# Interface mutations in a minibinder against CysO-cysteine peptidase

The starting design was a helical minibinder of 67 residues, modelled with its first helix lying across the surface of CysO-cysteine peptidase from Actinomycetes.

Target sequence: MLRINRALYARIVAHARRDHPDEACGVVAGPIGSDRPERFIEMVNAERSPTFYRFDSHEQLKVWREMDDRDEEPVVIYHSHTATEAYPSRTDISYASEPNAHYVLVSTRDPETVEFRSYRILEGQVTEEPVEIVDAD

Starting binder: SMSPRERRRAAAMKRFFRHLLKLVYDANGGRFNQAKFDALVALFRQEFPGFTYADAQDVARDFLASQ

The two are predicted to dock like this:
Amino acid sequence: MLRINRALYARIVAHARRDHPDEACGVVAGPIGSDRPERFIEMVNAERSPTFYRFDSHEQLKVWREMDDRDEEPVVIYHSHTATEAYPSRTDISYASEPNAHYVLVSTRDPETVEFRSYRILEGQVTEEPVEIVDAD
Amino acid sequence: SMSPRERRRAAAMKRFFRHLLKLVYDANGGRFNQAKFDALVALFRQEFPGFTYADAQDVARDFLASQ
């Protein structure tokens, strides 16, 4: 289950909608082992593509170094799809390298609905999990 | 010996390096290139100086066996 603060949920959705029709991406960091998303990190999609995302390598190095300095890890790794459902592509699955992270997909294909889904990706296996939006801390 | 926290951090570094190695490998047509590997290790160690070349070799060995 992903437990996520409403403000963080709203920021992910807003980033996805703002960058449409390009895929948005980023990370929400939290203390190591906490499973608690706390620090929103909007990132640049190096591909600038409606069908593909990739973190800029230098930005990713900086973000991961900052998390290490803060005793944090990626709790949520998110990106958006602009024309397809909120489900990870074969390519998304192949690059999923954080077994403890929640992989969040937002689809912006329908501007009238919020499609926000969370997955665990372990050794190429995808499992959808429930999302609980919380209003405290 | 390493504490549990230090073991988690070391594992996290190896996972992150493996991720970057896959990006470089796939960008090179799914082929290992020693010069590109050495450049990646140098870049990575600038940010994570505790990550050794031996650590990188261990990751690469496991990665290539899985391809």

Binder helix 1 ran from target I32, D68 and D71, past W64 and L61, to the stretch from S94 to P99. Helix 2 and the following loop rested against the target helix spanning H58 to D68.

All structures, and each mutation's effect on binding, were computed rather than measured. Each candidate was made from and compared with the baseline, the best design up to that point. Mutations always refer to the binder.

## 1. H19->N

In helix 1, H19 lay against target Y95 and S97, hydrogen bonding to S97 and the Y95 backbone. Predicted affinity decreased with asparagine. N19 still touched target S97 but made neither hydrogen bond, probably because the shorter side chain could not place its polar atoms as the imidazole did.

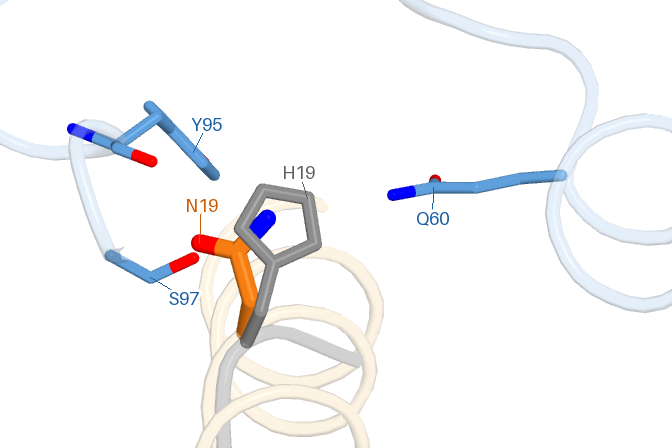
H19->N near target Q60, Y95 and S97, with the old side chain gray, the new one orange and target residues blue. Only one of the repeated predictions is pictured each time, with dashes for its possible hydrogen bonds; only those that persist from model to model count as bonds in the text.

## 2. A60->L

A60, in helix 3, had no lasting contact with the target. The leucine candidate ranked about level with the baseline and was not kept. L60 did not engage the target either, so the position was probably too remote for added bulk to matter.

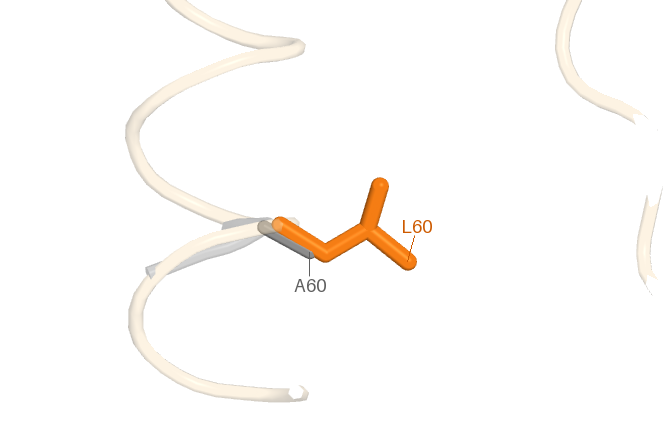
A60->L, with no target residue near enough to be drawn.

## 3. F48->V

From the loop after helix 2, F48 rested on target W64, R65 and D68. Valine made the modelled interaction much weaker. V48 only grazed target L61, while binder L20 and L43 lost target L61 and binder R15 lost target P99. New packing by binder R5 and E47 did not compensate. The small side chain probably left a gap that unsettled the wider interface.

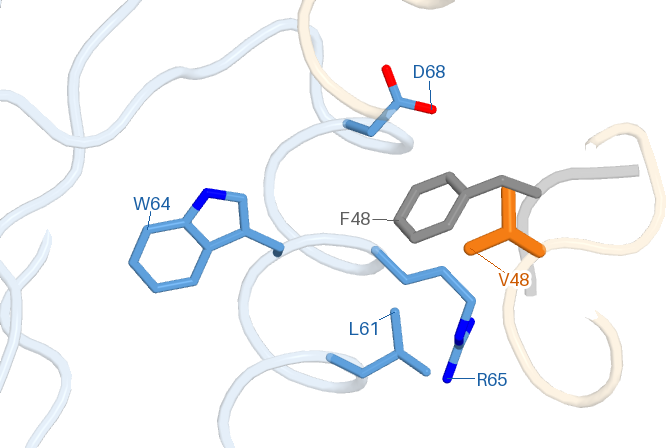
F48->V with target L61, W64, R65 and D68.

## 4. F48->I

Isoleucine next replaced the same ring over target W64, R65 and D68. It was predicted to impair binding, though less severely than valine. Of those partners, I48 retained only R65. Its extra carbon may have filled more of the space than valine could, without matching the reach of a flat phenyl ring.

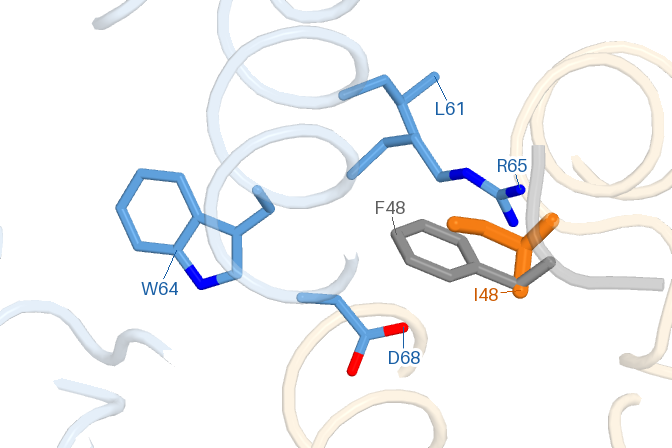
F48->I with target L61, W64, R65 and D68.

## 5. R15->K

R15, in helix 1, formed a salt bridge with target E98 and leaned on P99. With lysine, predicted affinity fell sharply. K15 kept the salt bridge but no longer touched the proline. Positive charge alone therefore seemed insufficient, and arginine's broad guanidinium group may have mattered for packing as well.

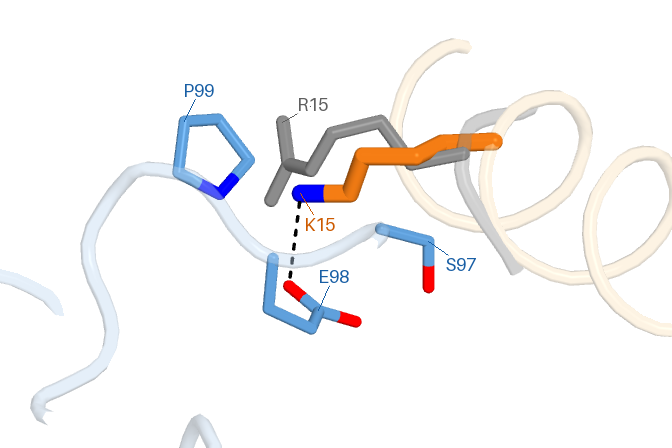
R15->K beside target S97, E98 and P99.

## 6. M13->Q

M13, also in helix 1, only brushed target D68. Glutamine left predicted binding essentially unchanged, and the baseline stood. Q13 was just as marginally involved, suggesting that this peripheral position could tolerate either a polar or a nonpolar side chain.

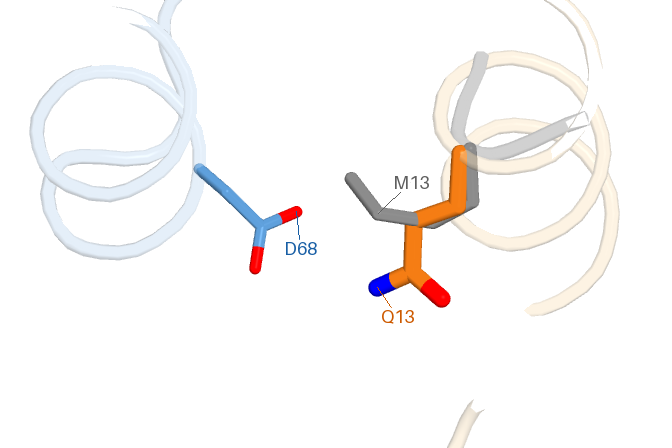
M13->Q near target D68.

## 7. K22->Q

Farther along helix 1, K22 lay across target S94 and Y95. The glutamine candidate was expected to be a weaker binder. Q22 stayed on target Y95 but lost S94, so a side chain long enough to span both may have been needed.

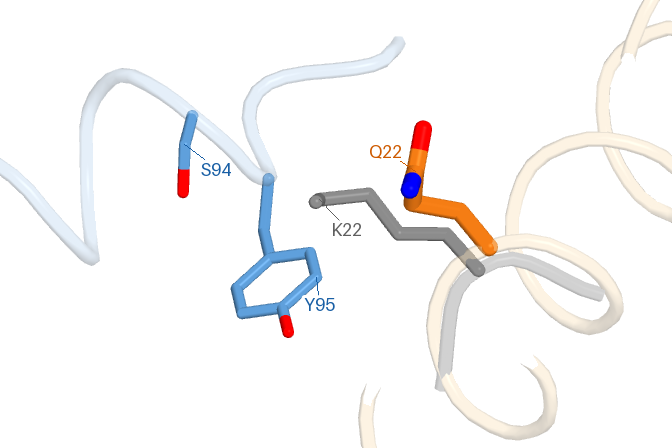
K22->Q beside target S94 and Y95.

## 8. L20->V

L20, in helix 1, made a hydrophobic contact with target L61. Valine ranked far worse, leaving the starting design as the baseline. V20 had no persistent target contact, and binder L43 also came away from target H58. Valine is shorter and less favorable in helices than leucine, and either property could have loosened this nonpolar cluster.

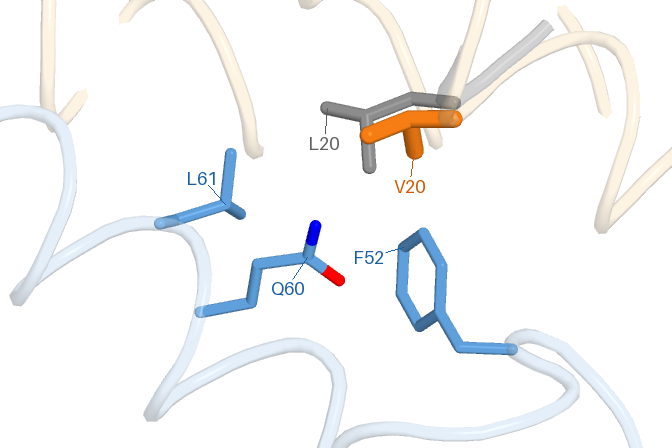
L20->V with target F52, Q60 and L61.

## 9. A12->M

A12 sat in helix 1 without a stable contact to the target. Methionine was predicted to improve binding, and this candidate became the baseline. M12 reached target D68 and packed against it. The long, flexible side chain probably occupied space that alanine's methyl group had left empty.

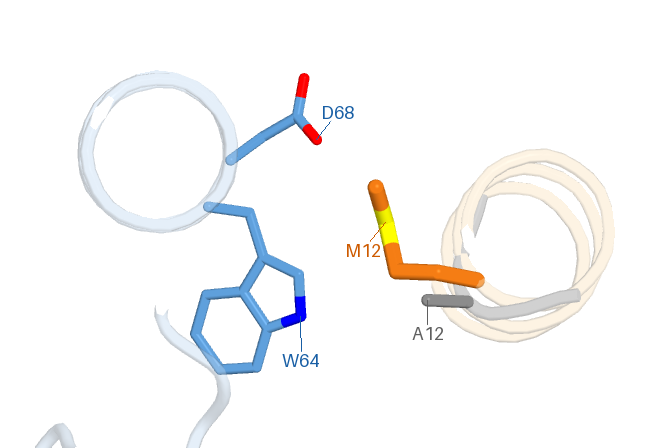
A12->M near target W64 and D68.

## 10. E47->Y

In the baseline carrying M12, E47 of helix 2 touched target L61 and R65 and formed a salt bridge with the latter. Predicted affinity increased with tyrosine, which was carried forward alongside M12. Y47 lay against target L61, K62 and R65, and its backbone hydrogen bonded to R65. Covering the leucine and the aliphatic stems of the basic residues apparently outweighed the lost charge pair.

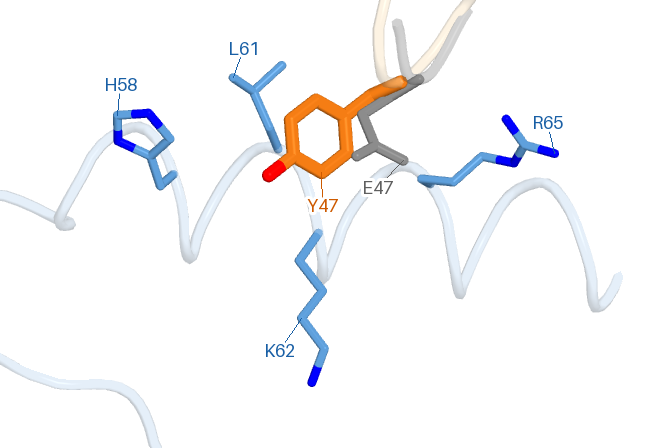
E47->Y with target H58, L61, K62 and R65.

## 11. F48->D

The loop residue F48 now contacted target L61, W64, R65 and D68. Aspartate was predicted to impair binding severely and was dropped. D48 formed a salt bridge with target R65 but gave up all of the ring's packing. Binder R8 and R9 gained contacts elsewhere, including a salt bridge from R8 to target E73, yet such gains seemed a poor substitute for nonpolar bulk here.

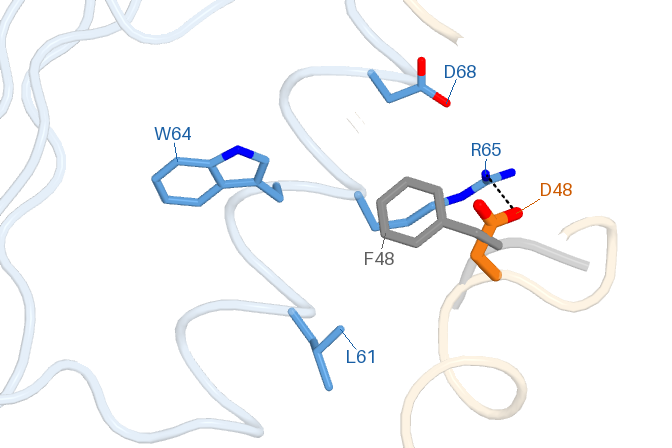
F48->D with target L61, W64, R65 and D68.

## 12. K22->Y

Tyrosine replaced the helix 1 lysine that spanned target S94 and Y95. The modelled interaction was about as strong as before, so K22 stayed. Y22 hydrogen bonded to target S94 and rested on Y95, which also gained packing from binder D26. Taken with the glutamine result, this suggested that reaching both target residues mattered more than the charge.

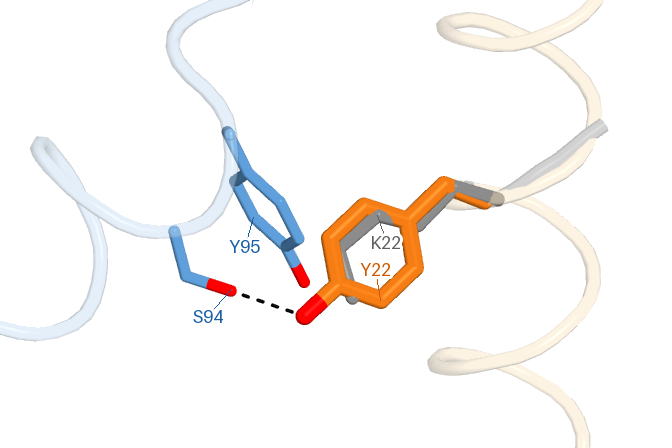
K22->Y beside target S94 and Y95.

## 13. F48->Y

This mutation added a hydroxyl to the loop ring that sat on target L61, W64, R65 and D68. The candidate ranked worse, and phenylalanine was retained. Y48 touched target R65 and hydrogen bonded to its backbone, but lost the other partners. Satisfying the hydroxyl may have drawn the ring out of its nonpolar seat, so aromatic character alone did not appear to suffice.

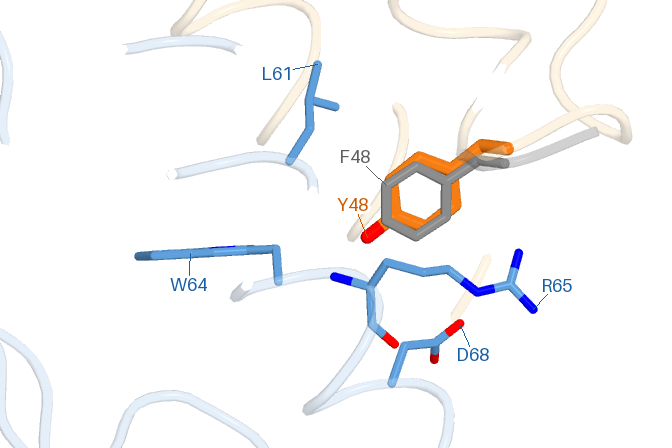
F48->Y with target L61, W64, R65 and D68.

## 14. F44->Y

F44, in helix 2, touched target L61. Predicted affinity held steady with tyrosine, which was not adopted. Y44 kept that contact, while binder M12 shifted from target D68 to E73, binder R8 paired with E73, and binder F48 left target L61. The hydroxyl seemed to be tolerated, with the surrounding gains and losses perhaps cancelling.

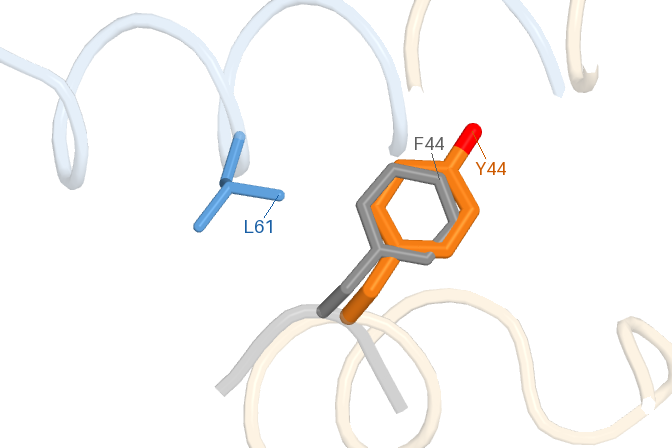
F44->Y next to target L61.

## 15. P49->D

P49, in the loop after helix 2, made only glancing contact with target R65. Aspartate had no appreciable effect on predicted binding, and proline remained. D49 formed no lasting target contact despite the nearby arginine, which probably explains why the added negative charge brought nothing.

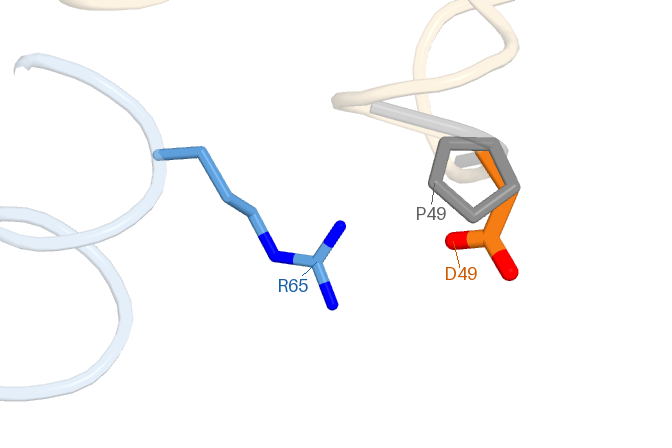
P49->D near target R65.

## 16. L23->E

L23, in helix 1, rested against target Y95. The glutamate candidate ranked alongside the baseline without displacing it. E23 kept target Y95, touched R54 and hydrogen bonded to Q60. Elsewhere, binder R9 came close to the similarly charged target R65. That repulsion, or the cost of stripping water from a carboxylate, may have offset the new contacts.

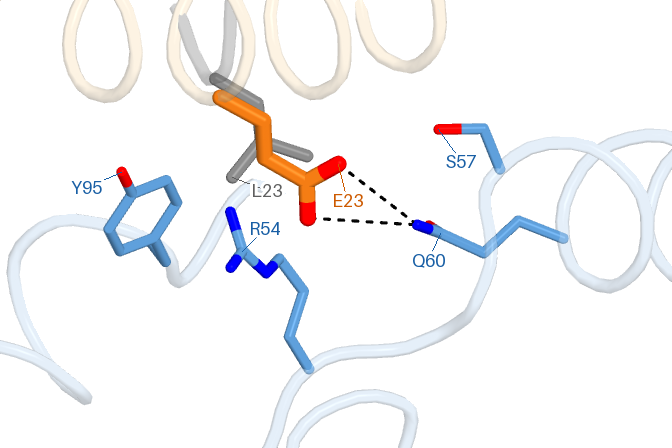
L23->E with target R54, S57, Q60 and Y95.

## 17. F16->L

In the middle of helix 1, F16 sat against target Q60, L61 and W64. The modelled interaction got stronger with leucine, and the mutation joined the baseline. L16 kept the same partners, while binder M12 gained target W64 and binder L20 gained target S57, although binder R15 lost target S97. The smaller hydrophobic side chain may have let its helical neighbors settle closer to the target.

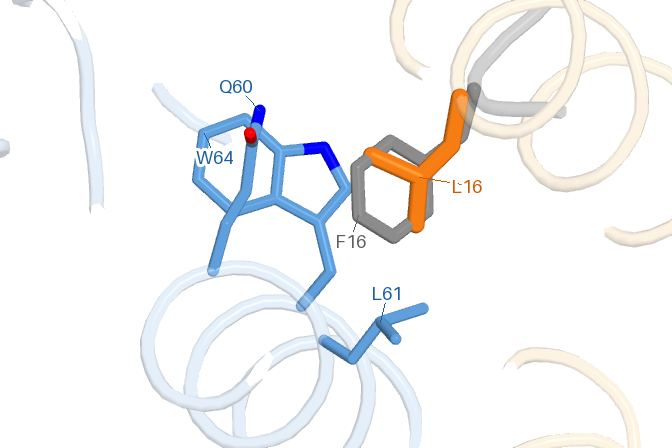
F16->L with target Q60, L61 and W64.

## The final design and what the target wants

The best design carried A12->M/F16->L/E47->Y. It ranked far better than the start, and its interface was predicted with confidence.

Final binder: SMSPRERRRAAMMKRLFRHLLKLVYDANGGRFNQAKFDALVALFRQYFPGFTYADAQDVARDFLASQ

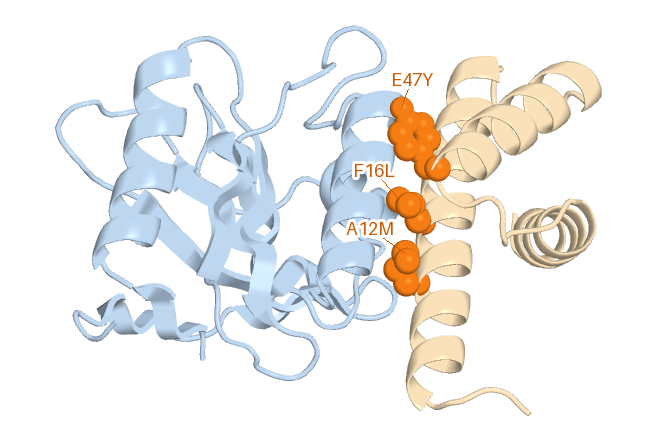
The final complex, with the target pale blue, the binder pale orange and the side chains changed by A12->M/F16->L/E47->Y as orange spheres.

The predictions favored closely fitted nonpolar packing around target L61 and W64. On the binder, that meant methionine over alanine at 12, leucine at 16 and 20, and phenylalanine at 48, where every replacement tried lost target W64 and ranked worse. At 47, they preferred a tyrosine lying along the target helix to a salt-bridging glutamate.

Along target S94 to P99, the predictions favored specific polar side chains: arginine at binder position 15 for charge and packing, histidine at 19 for hydrogen bonds, and a long residue such as lysine or tyrosine at 22. The substitutions tried at binder positions 13, 23, 44, 49 and 60 made little predicted difference.

The changes to avoid, by these predictions, were shortening the side chains at binder positions 19, 20 and 22, treating lysine as equivalent to arginine at 15, and placing a smaller or more polar residue at 48.